Biochemist: The target is small ubiquitin-related modifier from Trichinella. The site mixes hydrophobic strands with polar, charged loops, so how does an antibody cover the former while compensating the latter for lost water?

The target sequence: MDSYFGSVYSVSNVNAMANDAESEANNAQSDFIQLRVVSQDGKEVTFRVKMDMPLIKLMKAYSERTGIGLGSGFVFDGSRLDDTKTPKELNMEDNDMIDVYQQQHGG

The starting Fv, heavy chain (HC) and light chain (LC): VH: EVQLVESGGGLVQPGGSLRLSCAASGFTFSDHVMNWVRQAPGKGLEWVSWISKEGDITYYADSVKGRFTISRDNAKNSLSLQMNSLRDEDTAVYYCARNPPDKRSYDMDVWGQGTTVTVSS VL: DIQMTQSPSSVSASVGDRVTITCRASQGIYKFLAWYQQKPGKAPKFLIYAASTLQSGVPSRFSGSGSGTDFTLTISSLQPEDFATYYCLQDLPGNLTFGGGTKVEIK

This is the structural model for those sequences.
Amino acid sequence: MDSYFGSVYSVSNVNAMANDAESEANNAQSDFIQLRVVSQDGKEVTFRVKMDMPLIKLMKAYSERTGIGLGSGFVFDGSRLDDTKTPKELNMEDNDMIDVYQQQHGG
Amino acid sequence: EVQLVESGGGLVQPGGSLRLSCAASGFTFSDHVMNWVRQAPGKGLEWVSWISKEGDITYYADSVKGRFTISRDNAKNSLSLQMNSLRDEDTAVYYCARNPPDKRSYDMDVWGQGTTVTVSS
Amino acid sequence: DIQMTQSPSSVSASVGDRVTITCRASQGIYKFLAWYQQKPGKAPKFLIYAASTLQSGVPSRFSGSGSGTDFTLTISSLQPEDFATYYCLQDLPGNLTFGGGTKVEIK
Repeated sequence: MDSYFGSVYSVSNVNAMANDAESEANNAQSDFIQLRVVSQDGKEVTFRVKMDMPLIKLMKAYSERTGIGLGSGFVFDGSRLDDTKTPKELNMEDNDMIDVYQQQHGG
Repeated sequence: EVQLVESGGGLVQPGGSLRLSCAASGFTFSDHVMNWVRQAPGKGLEWVSWISKEGDITYYADSVKGRFTISRDNAKNSLSLQMNSLRDEDTAVYYCARNPPDKRSYDMDVWGQGTTVTVSS
Repeated sequence: DIQMTQSPSSVSASVGDRVTITCRASQGIYKFLAWYQQKPGKAPKFLIYAASTLQSGVPSRFSGSGSGTDFTLTISSLQPEDFATYYCLQDLPGNLTFGGGTKVEIK
């Protein structure tokens, strides 16, 4: 077992809870999607998230895993990710991509 | 019809400045990430910069970082590139290009015809 | 930066020939690769995205394949209008990198 309770491809905040098989089956049809968080070096971290979960939680989980600060550029569909919104509010779909880039700051 | 038209190219001495513009028409400009790409005479394509739909996130190639500034004015359907501290190696045709409107990566589906920048003594 | 090595730098071919162009990334980029065609004095034309998906209006004689680090563009039967320079682009978020180009010339 690696340092995450499972691999990077395991759900970050809900797969541990997903051991309720009946709840999993119901949630897999309507409540959860996979989101792919891709960094500039091509590394990808996949999260299984509820459609009504605020995206700040995904960003925090990613930040904890990678050490990248929350002020970094998280981008969805060419816009800065609004971390107060849910996947449902942003019309996210299964396997949608969130881009992360390291700060390009001089200051 | 979808169009991108660059302007503002010209002859400039090393250390000088130029501001390029790109006028967009025939589509909803604010729905697209925008790019600058350049091509030195007889050379290949080099990506220069992109800017997010709202203009609040920018990214630059290492070769221009700190010297060039990409910006956009969505009310005027315009993209700009402010180029400072110009060098001989900045001589190129400069293209503006838009990303497709859907959730694809940073591909560039529509390009302008380019504007030429020449940096020489 | 992700380096894109494109080969060959040029190829001489006749109308009707099968032409294959390769592009190699210095690290894995999954399927984040696009292909462009450029004729002298013209802006590049978008051909293929996601390694293998043809852009609308691109003739079916063009095809793309590959994932990870090794990618190919194939023209199954070269036409007179296909004599041009072809570029690959890795299009991960942030730093975009073109290959050096492959010039397809009349034999």

Structural biologist: Every structure and outcome here is computed rather than measured. Numbering runs sequentially along each chain, following no antibody scheme.

Biochemist: The first step is HC Asp31Ser, at a CDR-H1 position with no stable target contact. In what direction, if any, would it move binding?

Structural biologist: Predicted binding stays about where it is. The pose shifts, but serine finds no lasting partner either, which probably explains the indifference. The starting design remains the current lead.

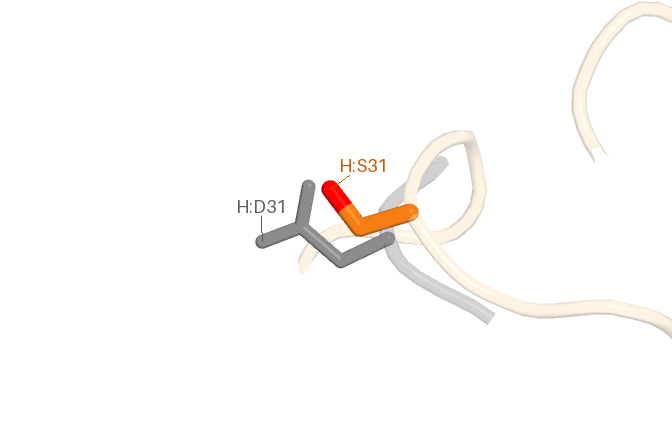
HC Asp31Ser, with no target residue near enough to draw; close-ups show the old side chain in gray, the new in orange and target residues in blue. Throughout, dashed lines are the polar contacts of just the one model drawn; only those that persist from model to model count as bonds in the text.

Biochemist: LC Tyr30, in CDR-L1, also lacks a steady partner. Would LC Tyr30Trp count as affinity-maturing?

Structural biologist: No, modelled affinity stays flat. Tryptophan only grazes target Val14 and Glu44, apparently too lightly to help, while HC Tyr59 stops packing against target Gln40. We keep tyrosine.

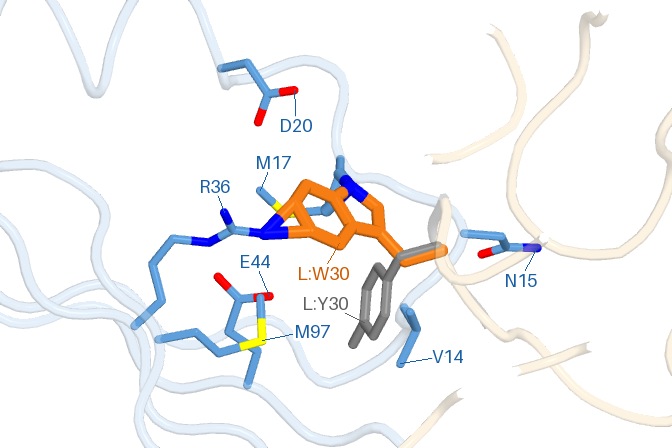
LC Tyr30Trp, with the old binder laid onto the new pose, near target residues including Val14, Arg36 and Glu44.

Biochemist: HC Trp50, in CDR-H2, rests against target Tyr101. With HC Trp50Met, should we expect improvement?

Structural biologist: Yes, improvement is expected, and this becomes the current lead. Methionine has no stable contact, but the pose shifts and LC Phe32 meets target Arg36. Meanwhile HC Tyr59 loses contacts with target Gln40 and Gln104, and HC Lys103 its packing against target Asp96. These exchanges don't clearly explain the gain.

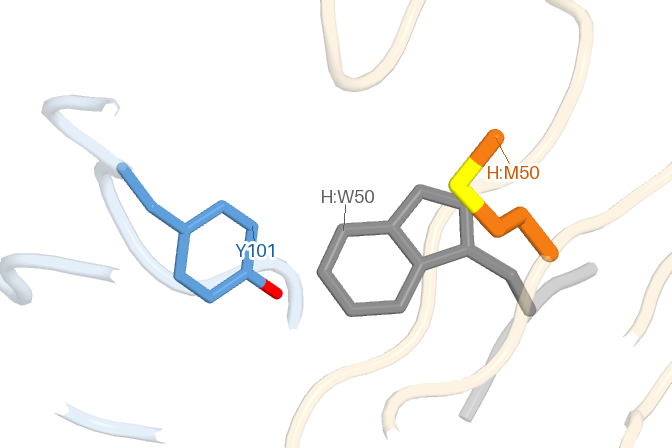
HC Trp50Met beside target Tyr101.

Biochemist: HC Pro101, in CDR-H3, makes no sustained target contact. Does HC Pro101Leu make the binder weaker?

Structural biologist: Yes, far weaker by prediction, so proline stays. The variant cannot be placed reliably on the target. Proline restricts the backbone, so it may hold this loop in a useful shape.

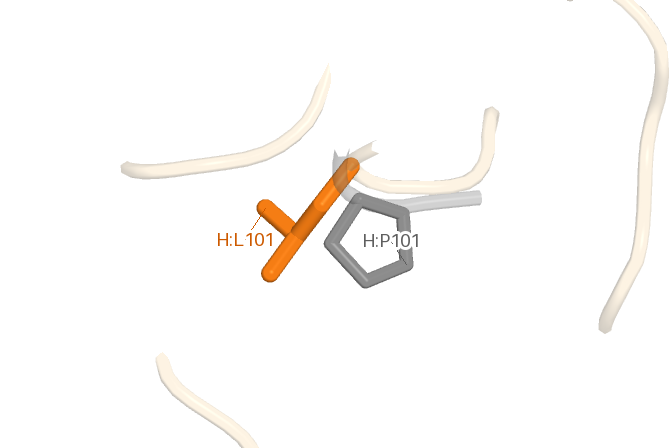
HC Pro101Leu laid onto the earlier design's pose, with no target residue close enough to draw.

Biochemist: HC Lys53, in CDR-H2, forms a salt bridge with target Asp77 and hydrogen-bonds to its backbone. It also lies against target Gly78, their backbones hydrogen-bonded. Which way would HC Lys53Leu move binding?

Structural biologist: Sharply downward in the prediction, with no trustworthy pose. Leucine's side chain offers neither charge nor a hydrogen-bond donor, so an anchor on this acidic loop is probably lost. We retain lysine.

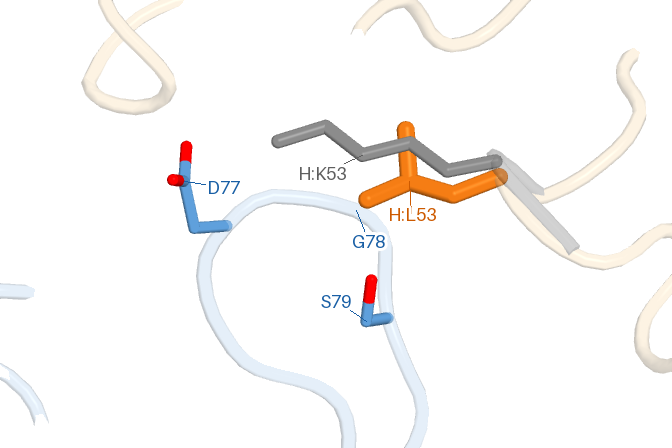
HC Lys53Leu laid onto the earlier design's pose, beside target Asp77, Gly78 and Ser79.

Biochemist: HC Asp31 still has no partner, while HC Asp102, in CDR-H3, sits near the like-charged target Asp77. Would HC Asp31Ser/Asp102Arg mature affinity?

Structural biologist: Yes, predicted affinity rises, and both edits enter the current lead. HC Ser31 stays unengaged and HC Arg102 just brushes target Asp77. HC Lys103 regains its packing against target Asp96, and HC Arg104 engages target Asp77 and Met97, although LC contacts with target Arg36 disappear. Since the serine edit alone made little difference earlier, relief of charge repulsion is the likelier cause.

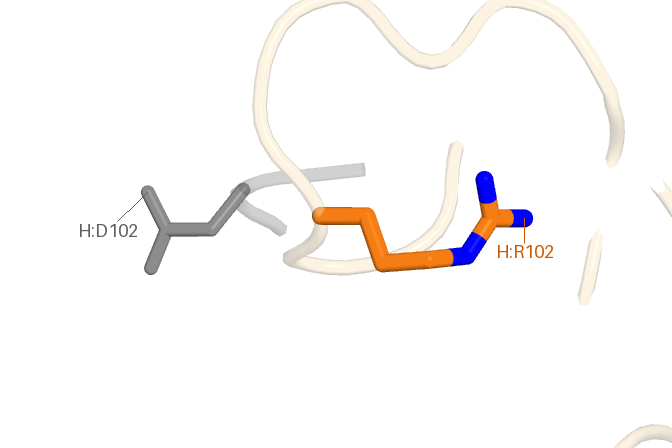
HC Asp102Arg, with the old binder laid onto the new pose and no target residue close enough to draw.

Biochemist: HC Asp56, in CDR-H2, forms a salt bridge with target Arg80; LC Gly28, in CDR-L1, has no regular contact. Should HC Asp56Glu/LC Gly28Asn improve the binder?

Structural biologist: No, expect a large decline, so neither is kept. Glutamate preserves the bridge, asparagine finds no partner, and LC Pro93 gains packing against target Val38. The contacts don't account for the drop, and neither edit can be singled out.

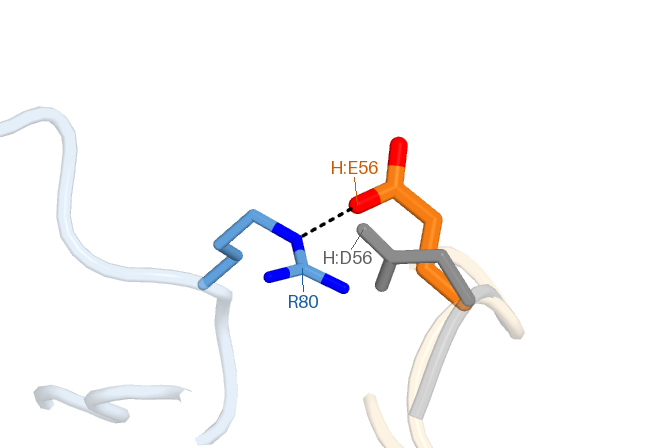
HC Asp56Glu beside target Arg80.

Biochemist: Take that same bridging aspartate alone. Does HC Asp56Gln weaken binding?

Structural biologist: Yes, computed binding is much weaker. Glutamine hardly engages target Arg80, and LC Gln27 loses its hydrogen bond to the backbone of target Asp41. Losing the charge pair plausibly hurts, though the previous step suggests that a bridge alone guarantees little. Aspartate stays.

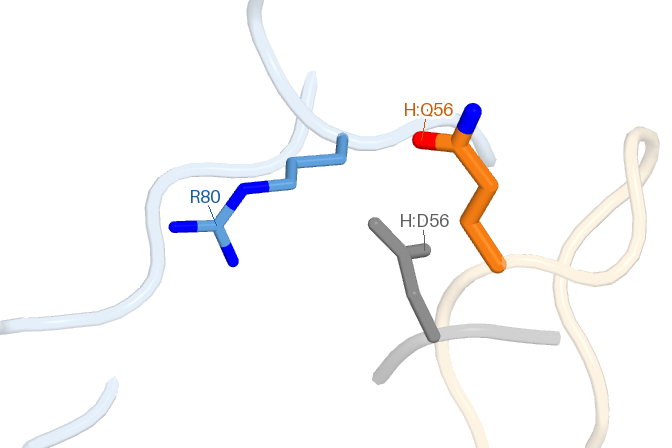
HC Asp56Gln beside target Arg80.

Biochemist: HC Met50 has no steady contact at present. Where would the reversal, HC Met50Trp, move binding?

Structural biologist: Essentially nowhere, by prediction. Tryptophan meets target Tyr101 again and HC Tyr59 recovers its contacts, but HC Ile57 leaves that tyrosine and CDR-H3 loses contacts with target Asp77. These may cancel, suggesting that methionine's earlier advantage depends on its surroundings. The current lead keeps methionine.

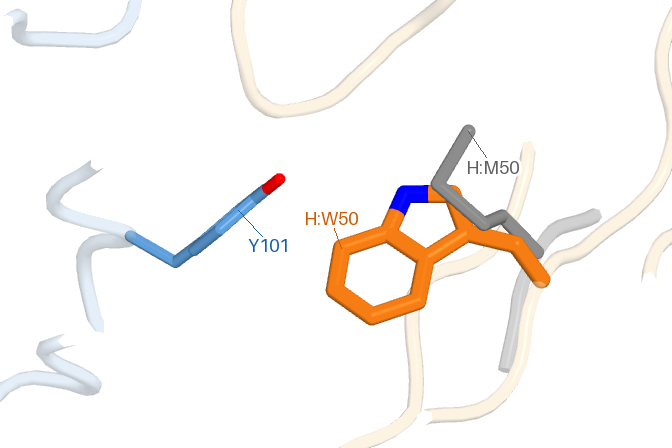
HC Met50Trp beside target Tyr101.

Biochemist: HC Thr58, in CDR-H2, only skims target Gln104. Would HC Thr58Asp be affinity-maturing?

Structural biologist: No, it erodes predicted affinity, and threonine stays. Aspartate hydrogen-bonds to target Tyr101 through both backbone and side chain, while HC Arg104 loses its backbone hydrogen bond to target Asp77. Perhaps stripping water from a carboxylate costs more than the new bonds repay.

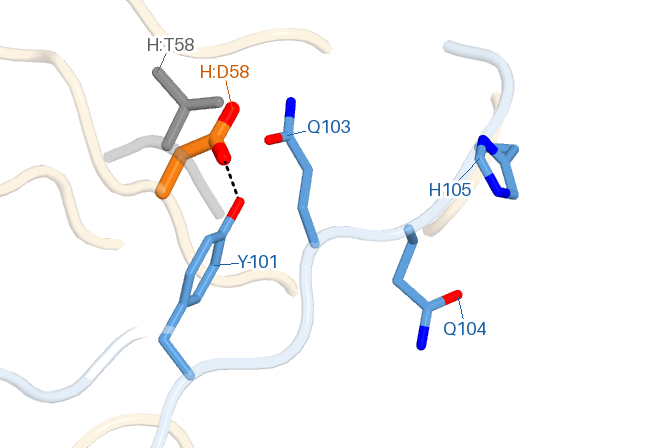
HC Thr58Asp with target Tyr101, Gln103, Gln104 and His105.

Biochemist: HC Tyr106, in CDR-H3, lies against target Asp99 and hydrogen-bonds to it. If we introduce HC Tyr106Arg, should the binder improve?

Structural biologist: Yes, improvement is expected, making this the current lead. Arginine keeps the packing and forms a salt bridge with target Asp99, and that charge pairing probably helps. The pose also shifts: HC Met50 reaches target Tyr101, HC Ile57 trades that residue for target Gly73, and HC Asp56 adds a backbone hydrogen bond to target Arg80.

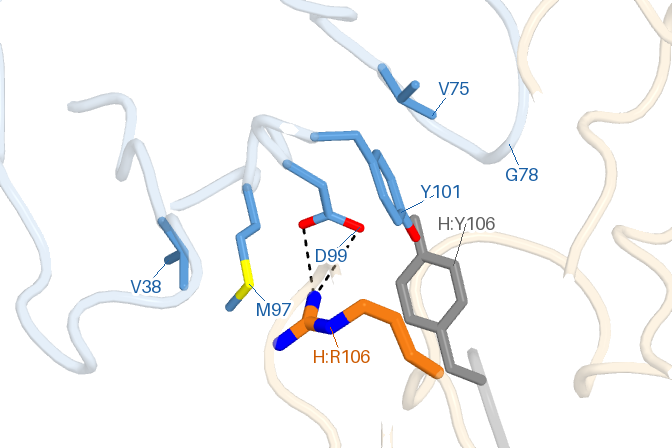
HC Tyr106Arg among target residues including Met97, Asp99 and Tyr101.

Biochemist: LC Gly94, in CDR-L3, lightly contacts target Gln40 and Tyr101. Does LC Gly94Ser give a weaker binder?

Structural biologist: Yes, a far weaker one is predicted, so glycine remains. Serine presses against both residues and the pose moves. Despite added packing elsewhere, HC Asp56 loses that backbone bond and HC Lys65 lets go of target His105. There may be too little room here for even a small side chain.

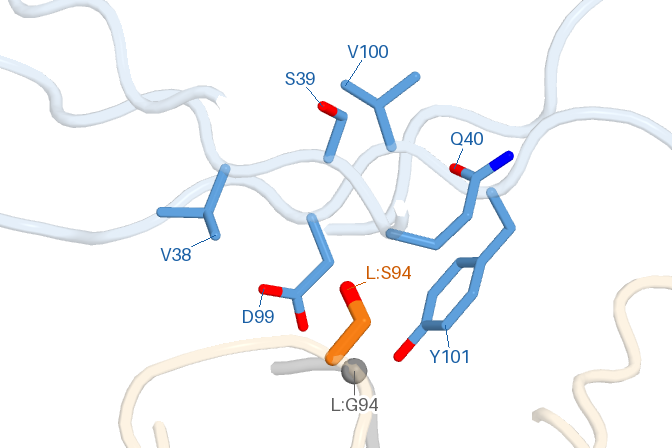
LC Gly94Ser, with the old binder laid onto the new pose, near target residues including Gln40 and Tyr101.

Biochemist: LC Phe32, in CDR-L1, sits against target Met97. In what direction would LC Phe32Leu move binding?

Structural biologist: Downward, as modelled. Leucine still reaches target Met97, and LC Tyr30 gains contacts, but LC Leu92 releases target Gln40 and HC Asp56 loses its backbone bond to target Arg80. The broad aromatic ring may seat the binder better, and we keep it.

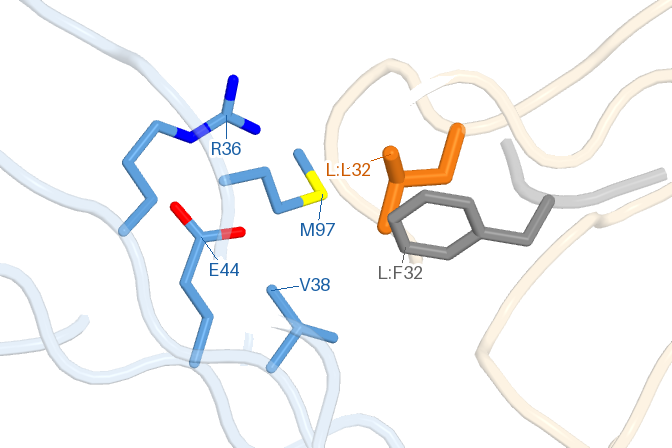
LC Phe32Leu with target Arg36, Val38, Glu44 and Met97.

Biochemist: With HC Lys53 holding target Asp77 and Gly78, and LC Phe32 on target Met97, would HC Lys53Tyr/LC Phe32Thr mature affinity?

Structural biologist: No, computed affinity falls steeply, and both are dropped. Tyrosine preserves the hydrogen bonds but not the salt bridge, and threonine loses hold of target Met97. Either loss could matter, consistent with the earlier single edits, but their shares can't be separated.

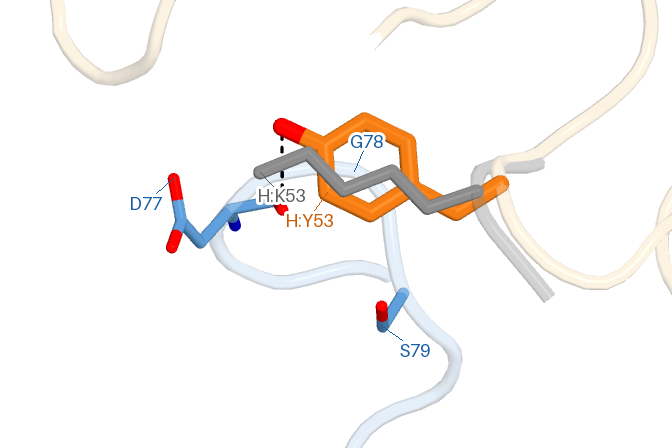
HC Lys53Tyr beside target Asp77, Gly78 and Ser79.

Biochemist: HC Glu54, in CDR-H2, touches and hydrogen-bonds to target Ser79, while LC Gly28 remains unengaged. Should we expect improvement from HC Glu54Met/LC Gly28Arg?

Structural biologist: No, expect no meaningful change. Neither new residue settles against the target, which suggests that the bond to target Ser79 is dispensable, although compensation between the edits is possible. The current lead stands.

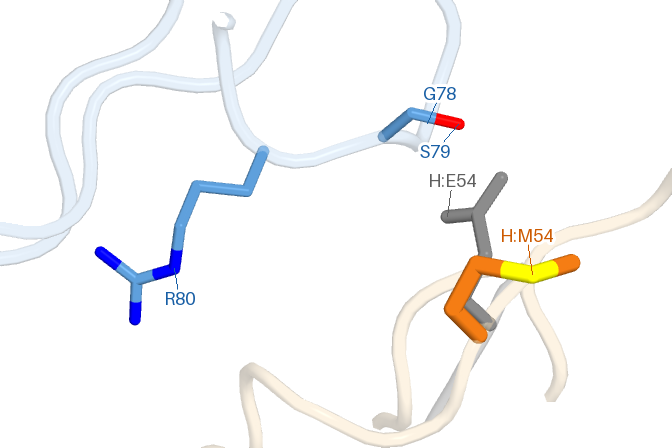
HC Glu54Met with target Gly78, Ser79 and Arg80.

Biochemist: Which design comes out best overall?

Structural biologist: The one carrying HC Asp31Ser/Trp50Met/Asp102Arg/Tyr106Arg, with LC unchanged. Its predicted binding is far better than the start's, and its interface is modelled with confidence.

Its sequence: VH: EVQLVESGGGLVQPGGSLRLSCAASGFTFSSHVMNWVRQAPGKGLEWVSMISKEGDITYYADSVKGRFTISRDNAKNSLSLQMNSLRDEDTAVYYCARNPPRKRSRDMDVWGQGTTVTVSS VL: DIQMTQSPSSVSASVGDRVTITCRASQGIYKFLAWYQQKPGKAPKFLIYAASTLQSGVPSRFSGSGSGTDFTLTISSLQPEDFATYYCLQDLPGNLTFGGGTKVEIK

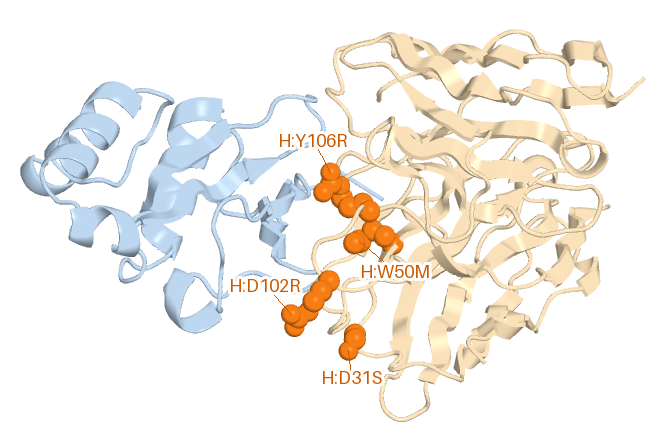
The whole final complex, with the target pale blue, the binder pale orange and side chains that differ from the start as orange spheres.

Biochemist: So what does this target want from a binder?

Structural biologist: The predictions favor matched charges: HC Lys53 at target Asp77, HC Arg106 at target Asp99, and the short, acidic HC Asp56 at target Arg80. HC Lys103 also bridges to target Glu93 and Asp96, though no step varies it. They favor an aromatic LC Phe32 against target Met97, along with HC Pro101 and LC Gly94, probably for loop shape and close fit. HC positions 31 and 50 and LC position 30 look more forgiving.

They disfavor aspartate at HC 58 and probably HC 102, uncharged replacements at HC 53 or 56, and added bulk at LC 94, even where the edit brings new contacts.